Side-chain edits in a minibinder designed against a bacterial acylphosphatase

Target, bacterial acylphosphatase: MNTVHQHIIVIGLVQGVGFRYFAVMQARRLGIAGWVRNRRDGSVEVDAQGDDEAVDAFVSALRQGPRWAEVQQVKVTDLAVDDGILYGFSVRAD

Starting binder, 88 residues: SNEEVEFRIKRFKKNAKEMLELINKIKDEEARKELKKRYKKDYKIQLDLYKMMLKLGEEEKYEIMKLINDVAYFAYLIHIEVEEALAQ

Predicted complex (target, then binder):
Amino acid sequence: MNTVHQHIIVIGLVQGVGFRYFAVMQARRLGIAGWVRNRRDGSVEVDAQGDDEAVDAFVSALRQGPRWAEVQQVKVTDLAVDDGILYGFSVRAD
Amino acid sequence: SNEEVEFRIKRFKKNAKEMLELINKIKDEEARKELKKRYKKDYKIQLDLYKMMLKLGEEEKYEIMKLINDVAYFAYLIHIEVEEALAQ
Repeated sequence: MNTVHQHIIVIGLVQGVGFRYFAVMQARRLGIAGWVRNRRDGSVEVDAQGDDEAVDAFVSALRQGPRWAEVQQVKVTDLAVDDGILYGFSVRAD
Repeated sequence: SNEEVEFRIKRFKKNAKEMLELINKIKDEEARKELKKRYKKDYKIQLDLYKMMLKLGEEEKYEIMKLINDVAYFAYLIHIEVEEALAQ
């Protein structure tokens, strides 16, 4: 088991289609800690920490998105593991 | 920009047509009627907000867009319920 922490930017037609709710559902299913929010530029920003295989599955789900999303690009940046991020995934205010 | 808003309206209407087609395929008549009523209500709220954006400056457009995104967030439950009803 290896914990990873990633900052993720989802670019495309991704706001107004339930993406944040979708992300919460996927994160809870996979045991991902972190948060999701909409950005003013139209992208969706995600902070994700968890088991490396679970985070990989989570990122794969974000690349697909909910039914009416059109994901064009997913930018992933590795971050240092944050011991203060233990569990729970929530929607954060923009 | 109004160009971005018009594009969003066009896509919103296209997605709404697809959702109503899915709802119409639900076999359970009471579920179909209930989900259609809920969806049309949310659709009208979002469309009215989009049309309001066309008459506003860029900062007000952004504030309205945040409201639309909040409505869409909760309306996504309808999408899930439709998919579940179709799977039965």

The site on the target comprises a loop from Gln15 to Gly18, the following helix bearing Arg20 and Tyr21, and a loop from Pro66 to Trp68. Strand residues Leu13 and Glu70 and loop residue Arg40 extend it. Helix 1 of the starting binder lies against target Leu13 and Trp68, while helix 3 runs from target Arg40 past Gly16, Arg20 and Tyr21 to Arg67. All structures and outcomes described here are computed predictions, not experimental results. Each mutant is made from and compared with the template, the best design so far.

(1) What happens to predicted binding with R11M and Y62S is that it goes down sharply. In the template, Arg11 of helix 1 rests against target Leu13, hydrogen-bonds to the backbone of target Trp68 and forms a salt bridge with target Glu70. Binder Tyr62, in helix 3, lies against target Arg40. Methionine lacks the charge and serine the ring, but the mutant cannot be placed reliably on the target, so neither loss can be singled out.

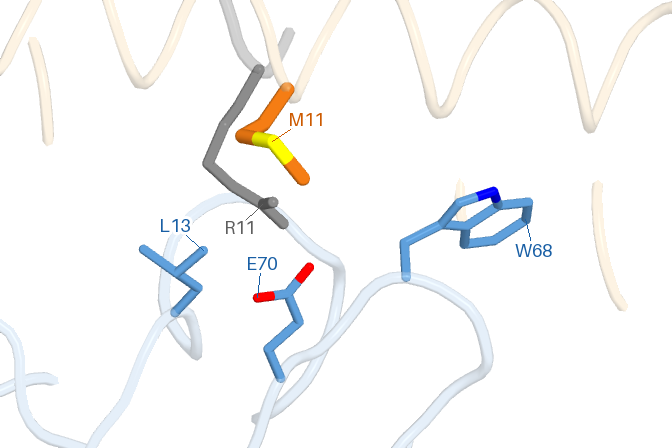
R11M beside target Leu13, Trp68 and Glu70, with the old side chain in gray, the new one in orange and target residues in blue. In every panel, a dashed line is a polar contact in that particular model; a bond that most other predictions lack is treated as absent in the text.

(2) E18G with Y62Q — predicted call: worse. Binder Glu18, in helix 1, lies against target Trp68 and hydrogen-bonds to it, whereas glycine only grazes it. Binder Gln62 still meets target Arg40. The lost bond, the low helix propensity of glycine and the missing aromatic ring could each contribute.

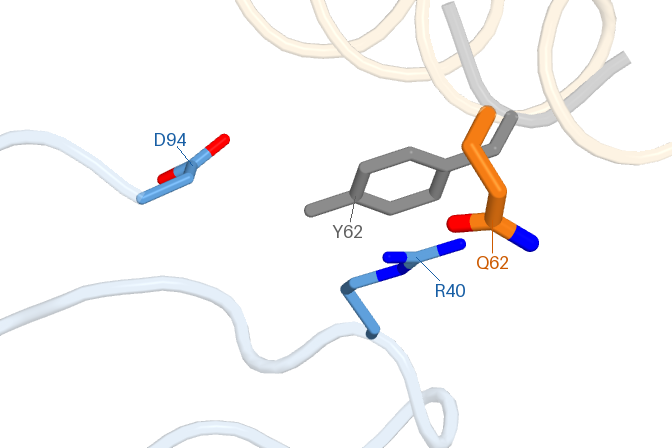
Y62Q with target Arg40 and Asp94.

(3) Introduced into this binder, R11H and Y62Q are a setback for predicted binding. Binder His11 retains contact with target Leu13 but loses the bonds to target Trp68 and Glu70, plausibly because it is shorter than arginine and mostly uncharged. Binder Gln62 scarcely reaches target Arg40. Elsewhere, binder Glu18 loses its hydrogen bond to target Trp68, and binder Tyr73 parts from target Val91.

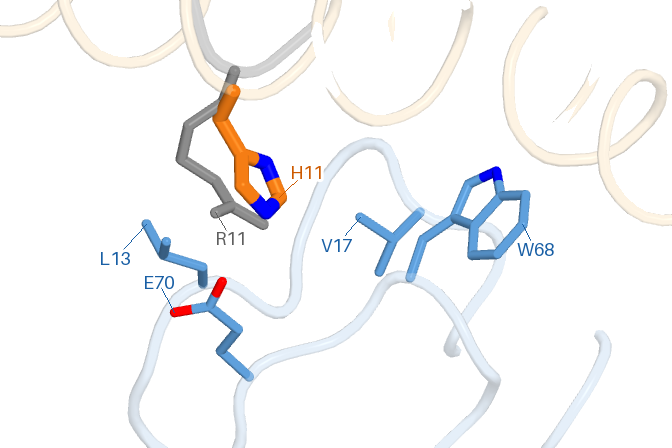
R11H with target Leu13, Val17, Trp68 and Glu70.

(4) With A72L and E83R, both in helix 3, modelled binding goes down steeply. Binder Ala72 fits against target Gly16, where a leucine may find little room. Binder Glu83 pairs with target Arg67, and arginine would turn that attraction into repulsion. Both explanations are inferred from the template, since the mutant has no dependable bound arrangement.

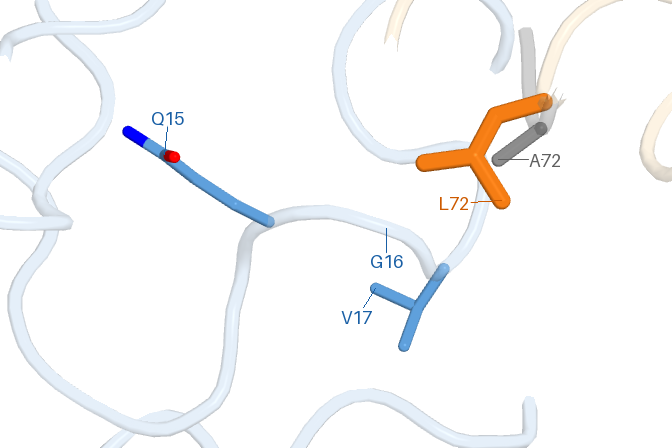
A72L, laid onto the template's pose, with target Gln15, Gly16 and Val17.

(5) Y73D with L77Q — predicted call: better. In helix 3, Tyr73 contacts target Arg20, Tyr21 and Val91. Aspartate gives up Val91 but stays against the others and adds a salt bridge to target Arg20, already the partner of binder Asp70. One turn along, binder Gln77 replaces the leucine's nonpolar contact with a hydrogen bond to target Tyr21. Polar partners appear to suit this patch, although the edits are not separated. The mutant becomes the template.

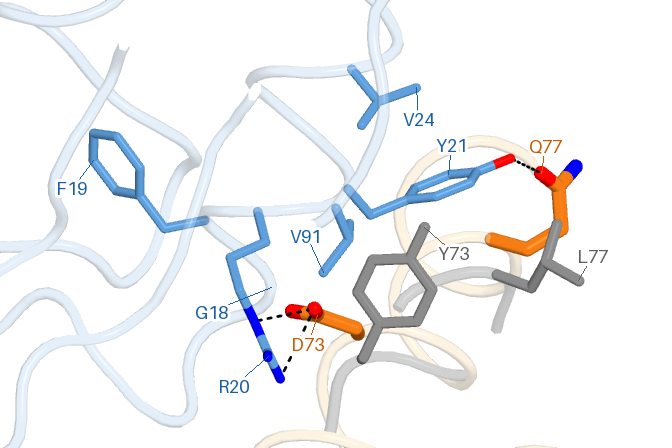
Y73D and L77Q with target residues including Arg20, Tyr21 and Val91.

(6) Introduced into the new template, M19Y is a large setback for computed binding. Binder Met19, in helix 1, leans on target Trp68. Tyrosine keeps that contact and also reaches target Arg67, while binder Asn69 gains packing against target Gln15. These contacts do not explain the decline, though a rigid ring may fit less comfortably here than flexible methionine.

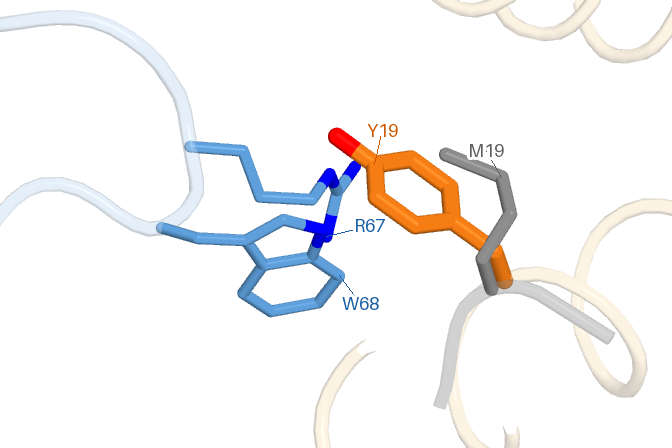
M19Y with target Arg67 and Trp68.

(7) What happens to predicted binding with Y62K is that it falls a long way. The tyrosine's contact with target Arg40 disappears, lysine finds no lasting partner, and the salt bridge between binder Glu59 and the same arginine is lost too. This single edit shows that position 62 matters. An aromatic face is a good neighbour for arginine, whereas another positive charge probably repels it.

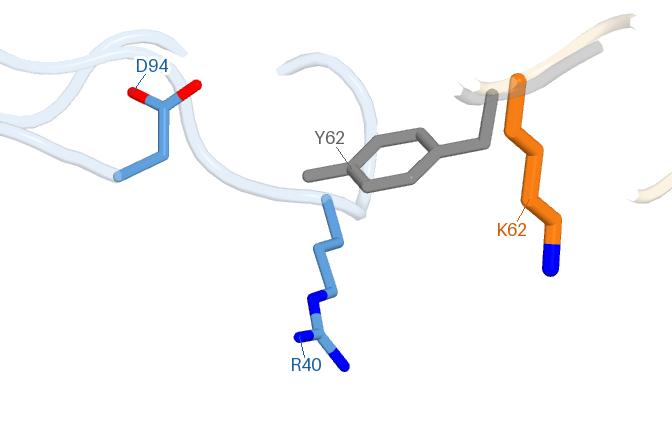
Y62K with target Arg40 and Asp94.

(8) Y76F with Q77L — predicted call: no real difference. Binder Tyr76, in helix 3, nestles among target Gly18, Tyr21, Phe22 and Pro66. Phenylalanine keeps these contacts and adds target Met25, suggesting that the hydroxyl is dispensable. Binder Leu77 trades the hydrogen bond to target Tyr21 back for nonpolar contact. Unless the edits offset each other, either interaction serves. The template keeps Tyr76 and Gln77.

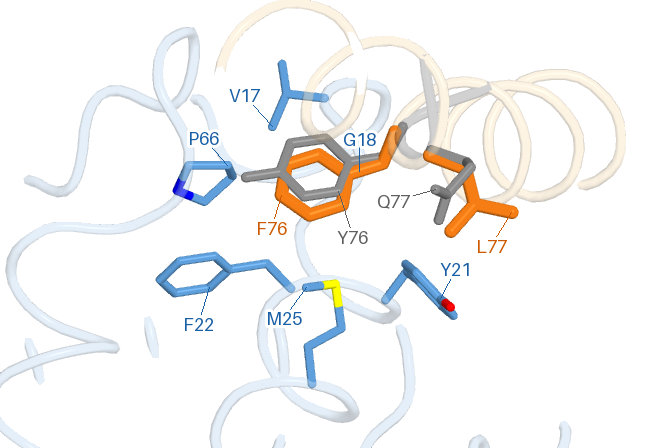
Y76F and Q77L with target residues including Gly18, Tyr21, Phe22, Met25 and Pro66.

(9) Introduced together, Y62R and I80E are a severe setback for modelled binding. Binder Arg62 still touches target Arg40 but brings like charges close together. Further along helix 3, Ile80 makes a hydrophobic contact with target Met25 that glutamate does not maintain. Either change could be costly, and a new hydrogen bond from binder Asn15 to target Trp68 does not compensate.

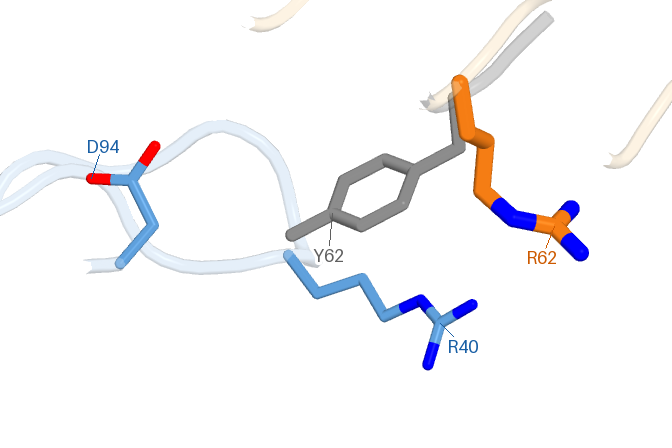
Y62R with target Arg40 and Asp94.

(10) What happens to predicted binding with H79Y is that it goes up. Binder His79, in helix 3, contacts only target Trp68, while tyrosine spans target Arg67 and Trp68. Binder Gln77 also settles against target Tyr21. The larger ring probably covers the target loop more fully, offering a flat surface to both arginine and tryptophan. H79Y is carried into the template.

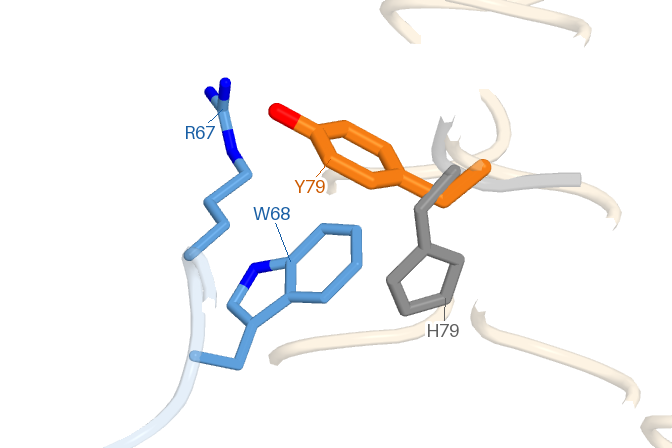
H79Y with target Arg67 and Trp68.

(11) K10R — predicted call: essentially no difference. Neither lysine nor arginine at this helix 1 position engages the target consistently, and the positive charge is conserved. The edit is not retained.

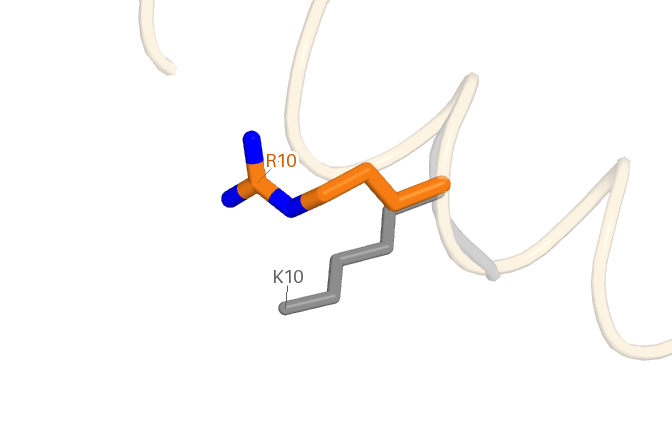
K10R, with no target residue near enough to be drawn.

(12) Introduced into the template, L22I and Y76M are a setback for expected binding. In helix 1, Ile22 makes fuller contact with target Arg67 than the template's leucine, which only brushes it. Binder Met76 holds target Tyr21 and Pro66 but lets go of Gly18 and Phe22, and binder Glu83 loses its salt bridge to target Arg67. The cost could arise at either edited position.

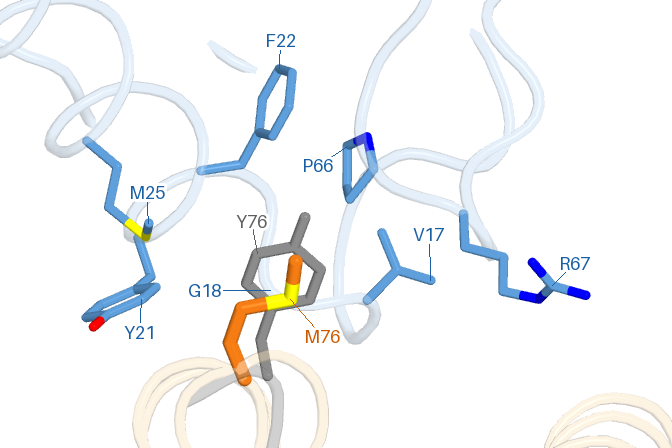
Y76M with target residues including Gly18, Tyr21, Phe22, Pro66 and Arg67.

(13) With D48N, predicted binding more or less stays put. Binder position 48 lies in helix 2 and has no persistent partner on the target before or after the edit, so its charge seems to matter little to the interface. The template is unchanged.

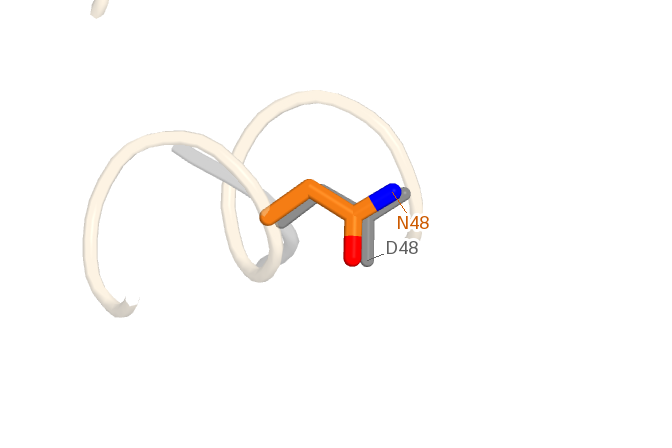
D48N, with no target residue within drawing range.

(14) D70Y with Y76V — predicted call: far worse. In helix 3, Tyr70 replaces the salt bridge to target Arg20 with a glancing contact. The short Val76 reaches target Gly18 and Tyr21 but not Phe22 or Pro66. Binder Glu18 also loses packing against target Trp68, binder Asn69 its backbone hydrogen bond to target Arg20, and binder Glu83 its pairing with target Arg67. These losses apparently outweigh new hydrogen bonds from binder Arg8 to the target Gln15 backbone and from binder Gln77 to target Tyr21.

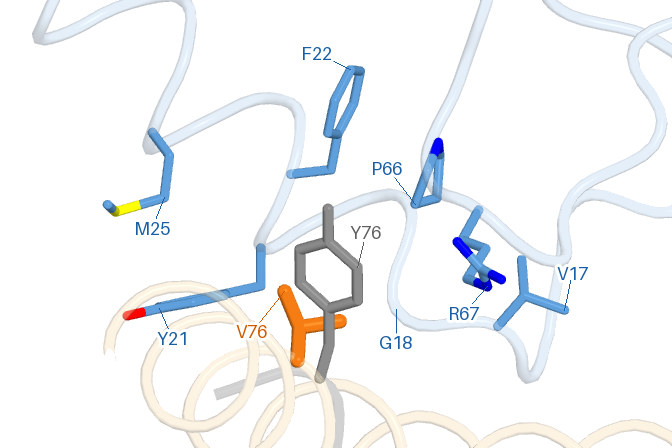
Y76V with target residues including Gly18, Tyr21, Phe22 and Pro66.

(15) Introduced into this binder, Y62G and D70Y set computed binding back. The template's Tyr62 both lies against target Arg40 and hydrogen-bonds to target Asp94. Glycine does neither, and binder Glu59 again loses its salt bridge to target Arg40. Binder Tyr70 hardly meets target Arg20. The decline is milder than with Y62K, hinting that positive charge at 62 costs more than an absent side chain, although the templates differ.

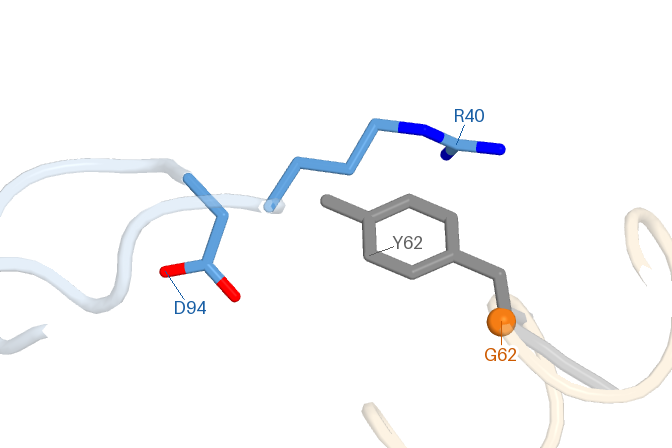
Y62G with target Arg40 and Asp94.

(16) What happens to modelled binding with Q46E is that it stays about level. Neither glutamine nor the similarly sized glutamate at this helix 2 position holds a contact with the target here, which may be why the added charge is tolerated. The template keeps Gln46.

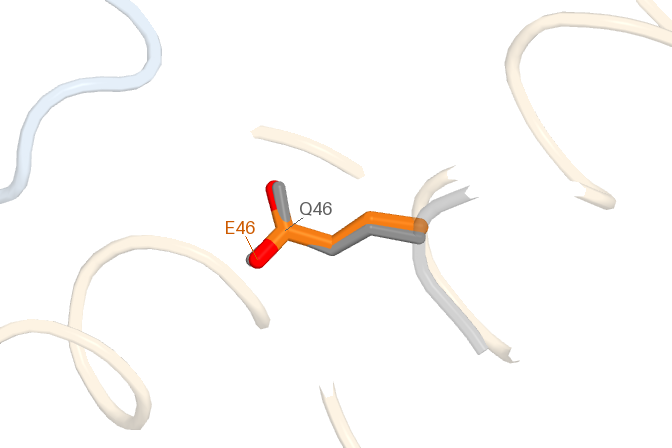
Q46E, with no target residue close enough to appear.

(17) M52L with Y76M — predicted call: little or no difference. Binder position 52, in helix 2, makes no sustained target contact with either side chain. Binder Met76 loses target Phe22 but this time keeps Gly18 along with Tyr21 and Pro66. The salt bridge from binder Glu83 to target Arg67 again disappears, now without evident cost. The decline in mutant 12 may therefore involve L22I or its combination with Y76M. Neither edit is adopted.

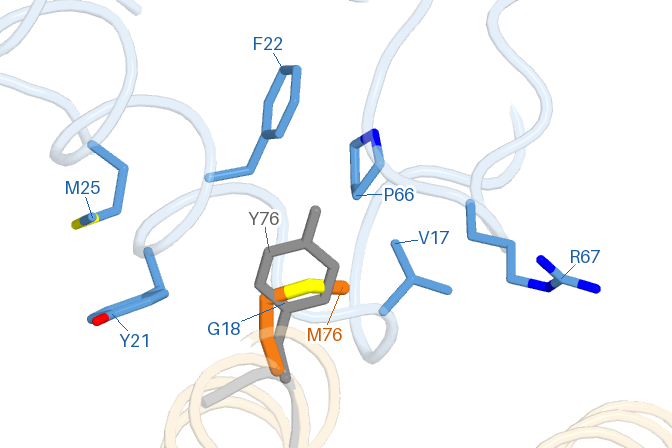
Y76M with target residues including Gly18, Tyr21, Phe22 and Pro66.

(18) Introduced alone, Y76L is a roughly neutral change for predicted binding. Leucine preserves the tyrosine's contacts with target Gly18, Tyr21, Phe22 and Pro66. Binder Asp73 gains a hydrogen bond to the backbone of target Tyr21, and binder Ile80 comes against the same residue. Sufficient hydrophobic bulk thus appears to serve at 76 without an aromatic ring. Tyr76 remains in the template.

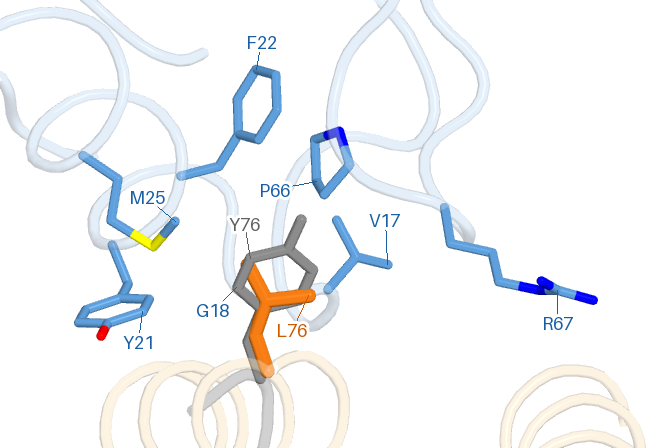
Y76L with target residues including Gly18, Tyr21, Phe22 and Pro66.

(19) What happens to predicted binding with A16G and A75I is that it goes up. Neither position 16 in helix 1 nor position 75 in helix 3 keeps contact with the target, before or after. Elsewhere, binder Arg8 and Gln46 gain hydrogen bonds to the backbones of target Gln15 and Gly16, respectively, and binder Arg11 gains packing against target Glu70. Removing bulk from one helix and adding it to another may adjust how the helices sit, but neither edit can be credited separately. Both are carried forward.

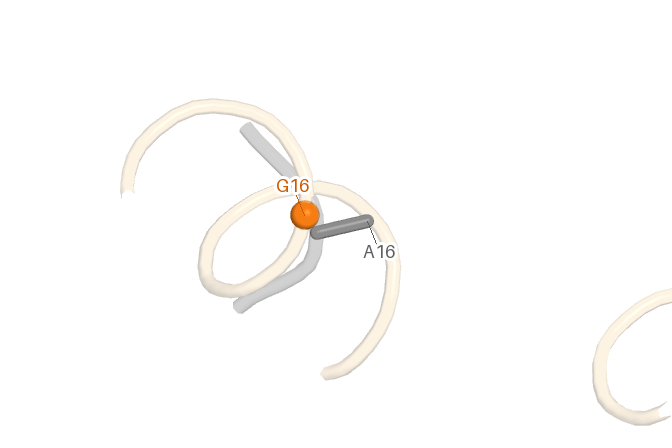
A16G, with no target residue near enough to be shown.

Mutant 19 is the best design overall and carries A16G, Y73D, A75I, L77Q and H79Y. Its predicted binding is far better than that of the starting binder, and its interface is modelled with confidence.

Final binder: SNEEVEFRIKRFKKNGKEMLELINKIKDEEARKELKKRYKKDYKIQLDLYKMMLKLGEEEKYEIMKLINDVADFIYQIYIEVEEALAQ

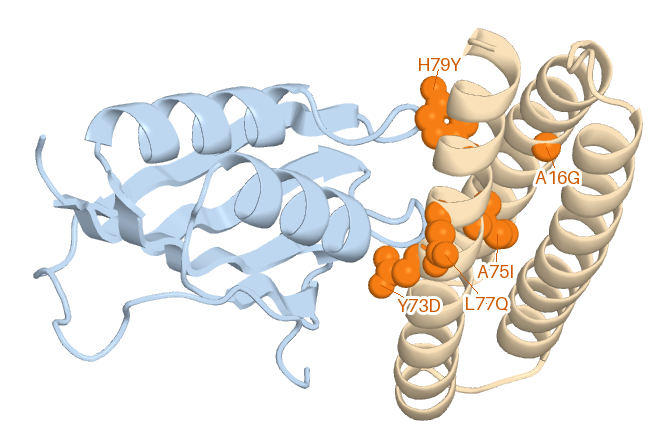
The whole final complex, with the target in pale blue, the binder in pale orange and side chains that differ from the start as orange spheres.

The predictions favor a binder that meets this target's arginines with acidic and aromatic side chains. Binder Asp70 and Asp73 pair with target Arg20, and binder Glu59 and Tyr62 engage target Arg40. Binder Tyr79, preferred over histidine, covers target Arg67 and Trp68. Binder Glu18 and Glu83 also pair with that arginine, although the Glu83 bridge appears expendable. In helix 1, the favored design keeps a long, positive Arg11 for target Glu70 and sets Asn15, Glu18 and Met19 around target Trp68.

Along helix 3, it keeps polar Asn69 and small Ala72 against the target loop around Gly16, and hydrophobic Ile80 against target Met25. Binder position 76 appears to need a sizeable, largely nonpolar side chain: tyrosine and leucine serve about equally, and phenylalanine and methionine can be tolerated in combination with other edits. Binder Gly16 and Ile75 are favored as a pair, apparently indirectly. The predictions argue against positive charge at binder position 62 and tyrosine at 19. With less certainty, because the edits come in pairs, they also argue against replacing binder Arg11, Glu18 or Asp70, and against leucine at 72, valine at 76, glutamate at 80 and arginine at 83.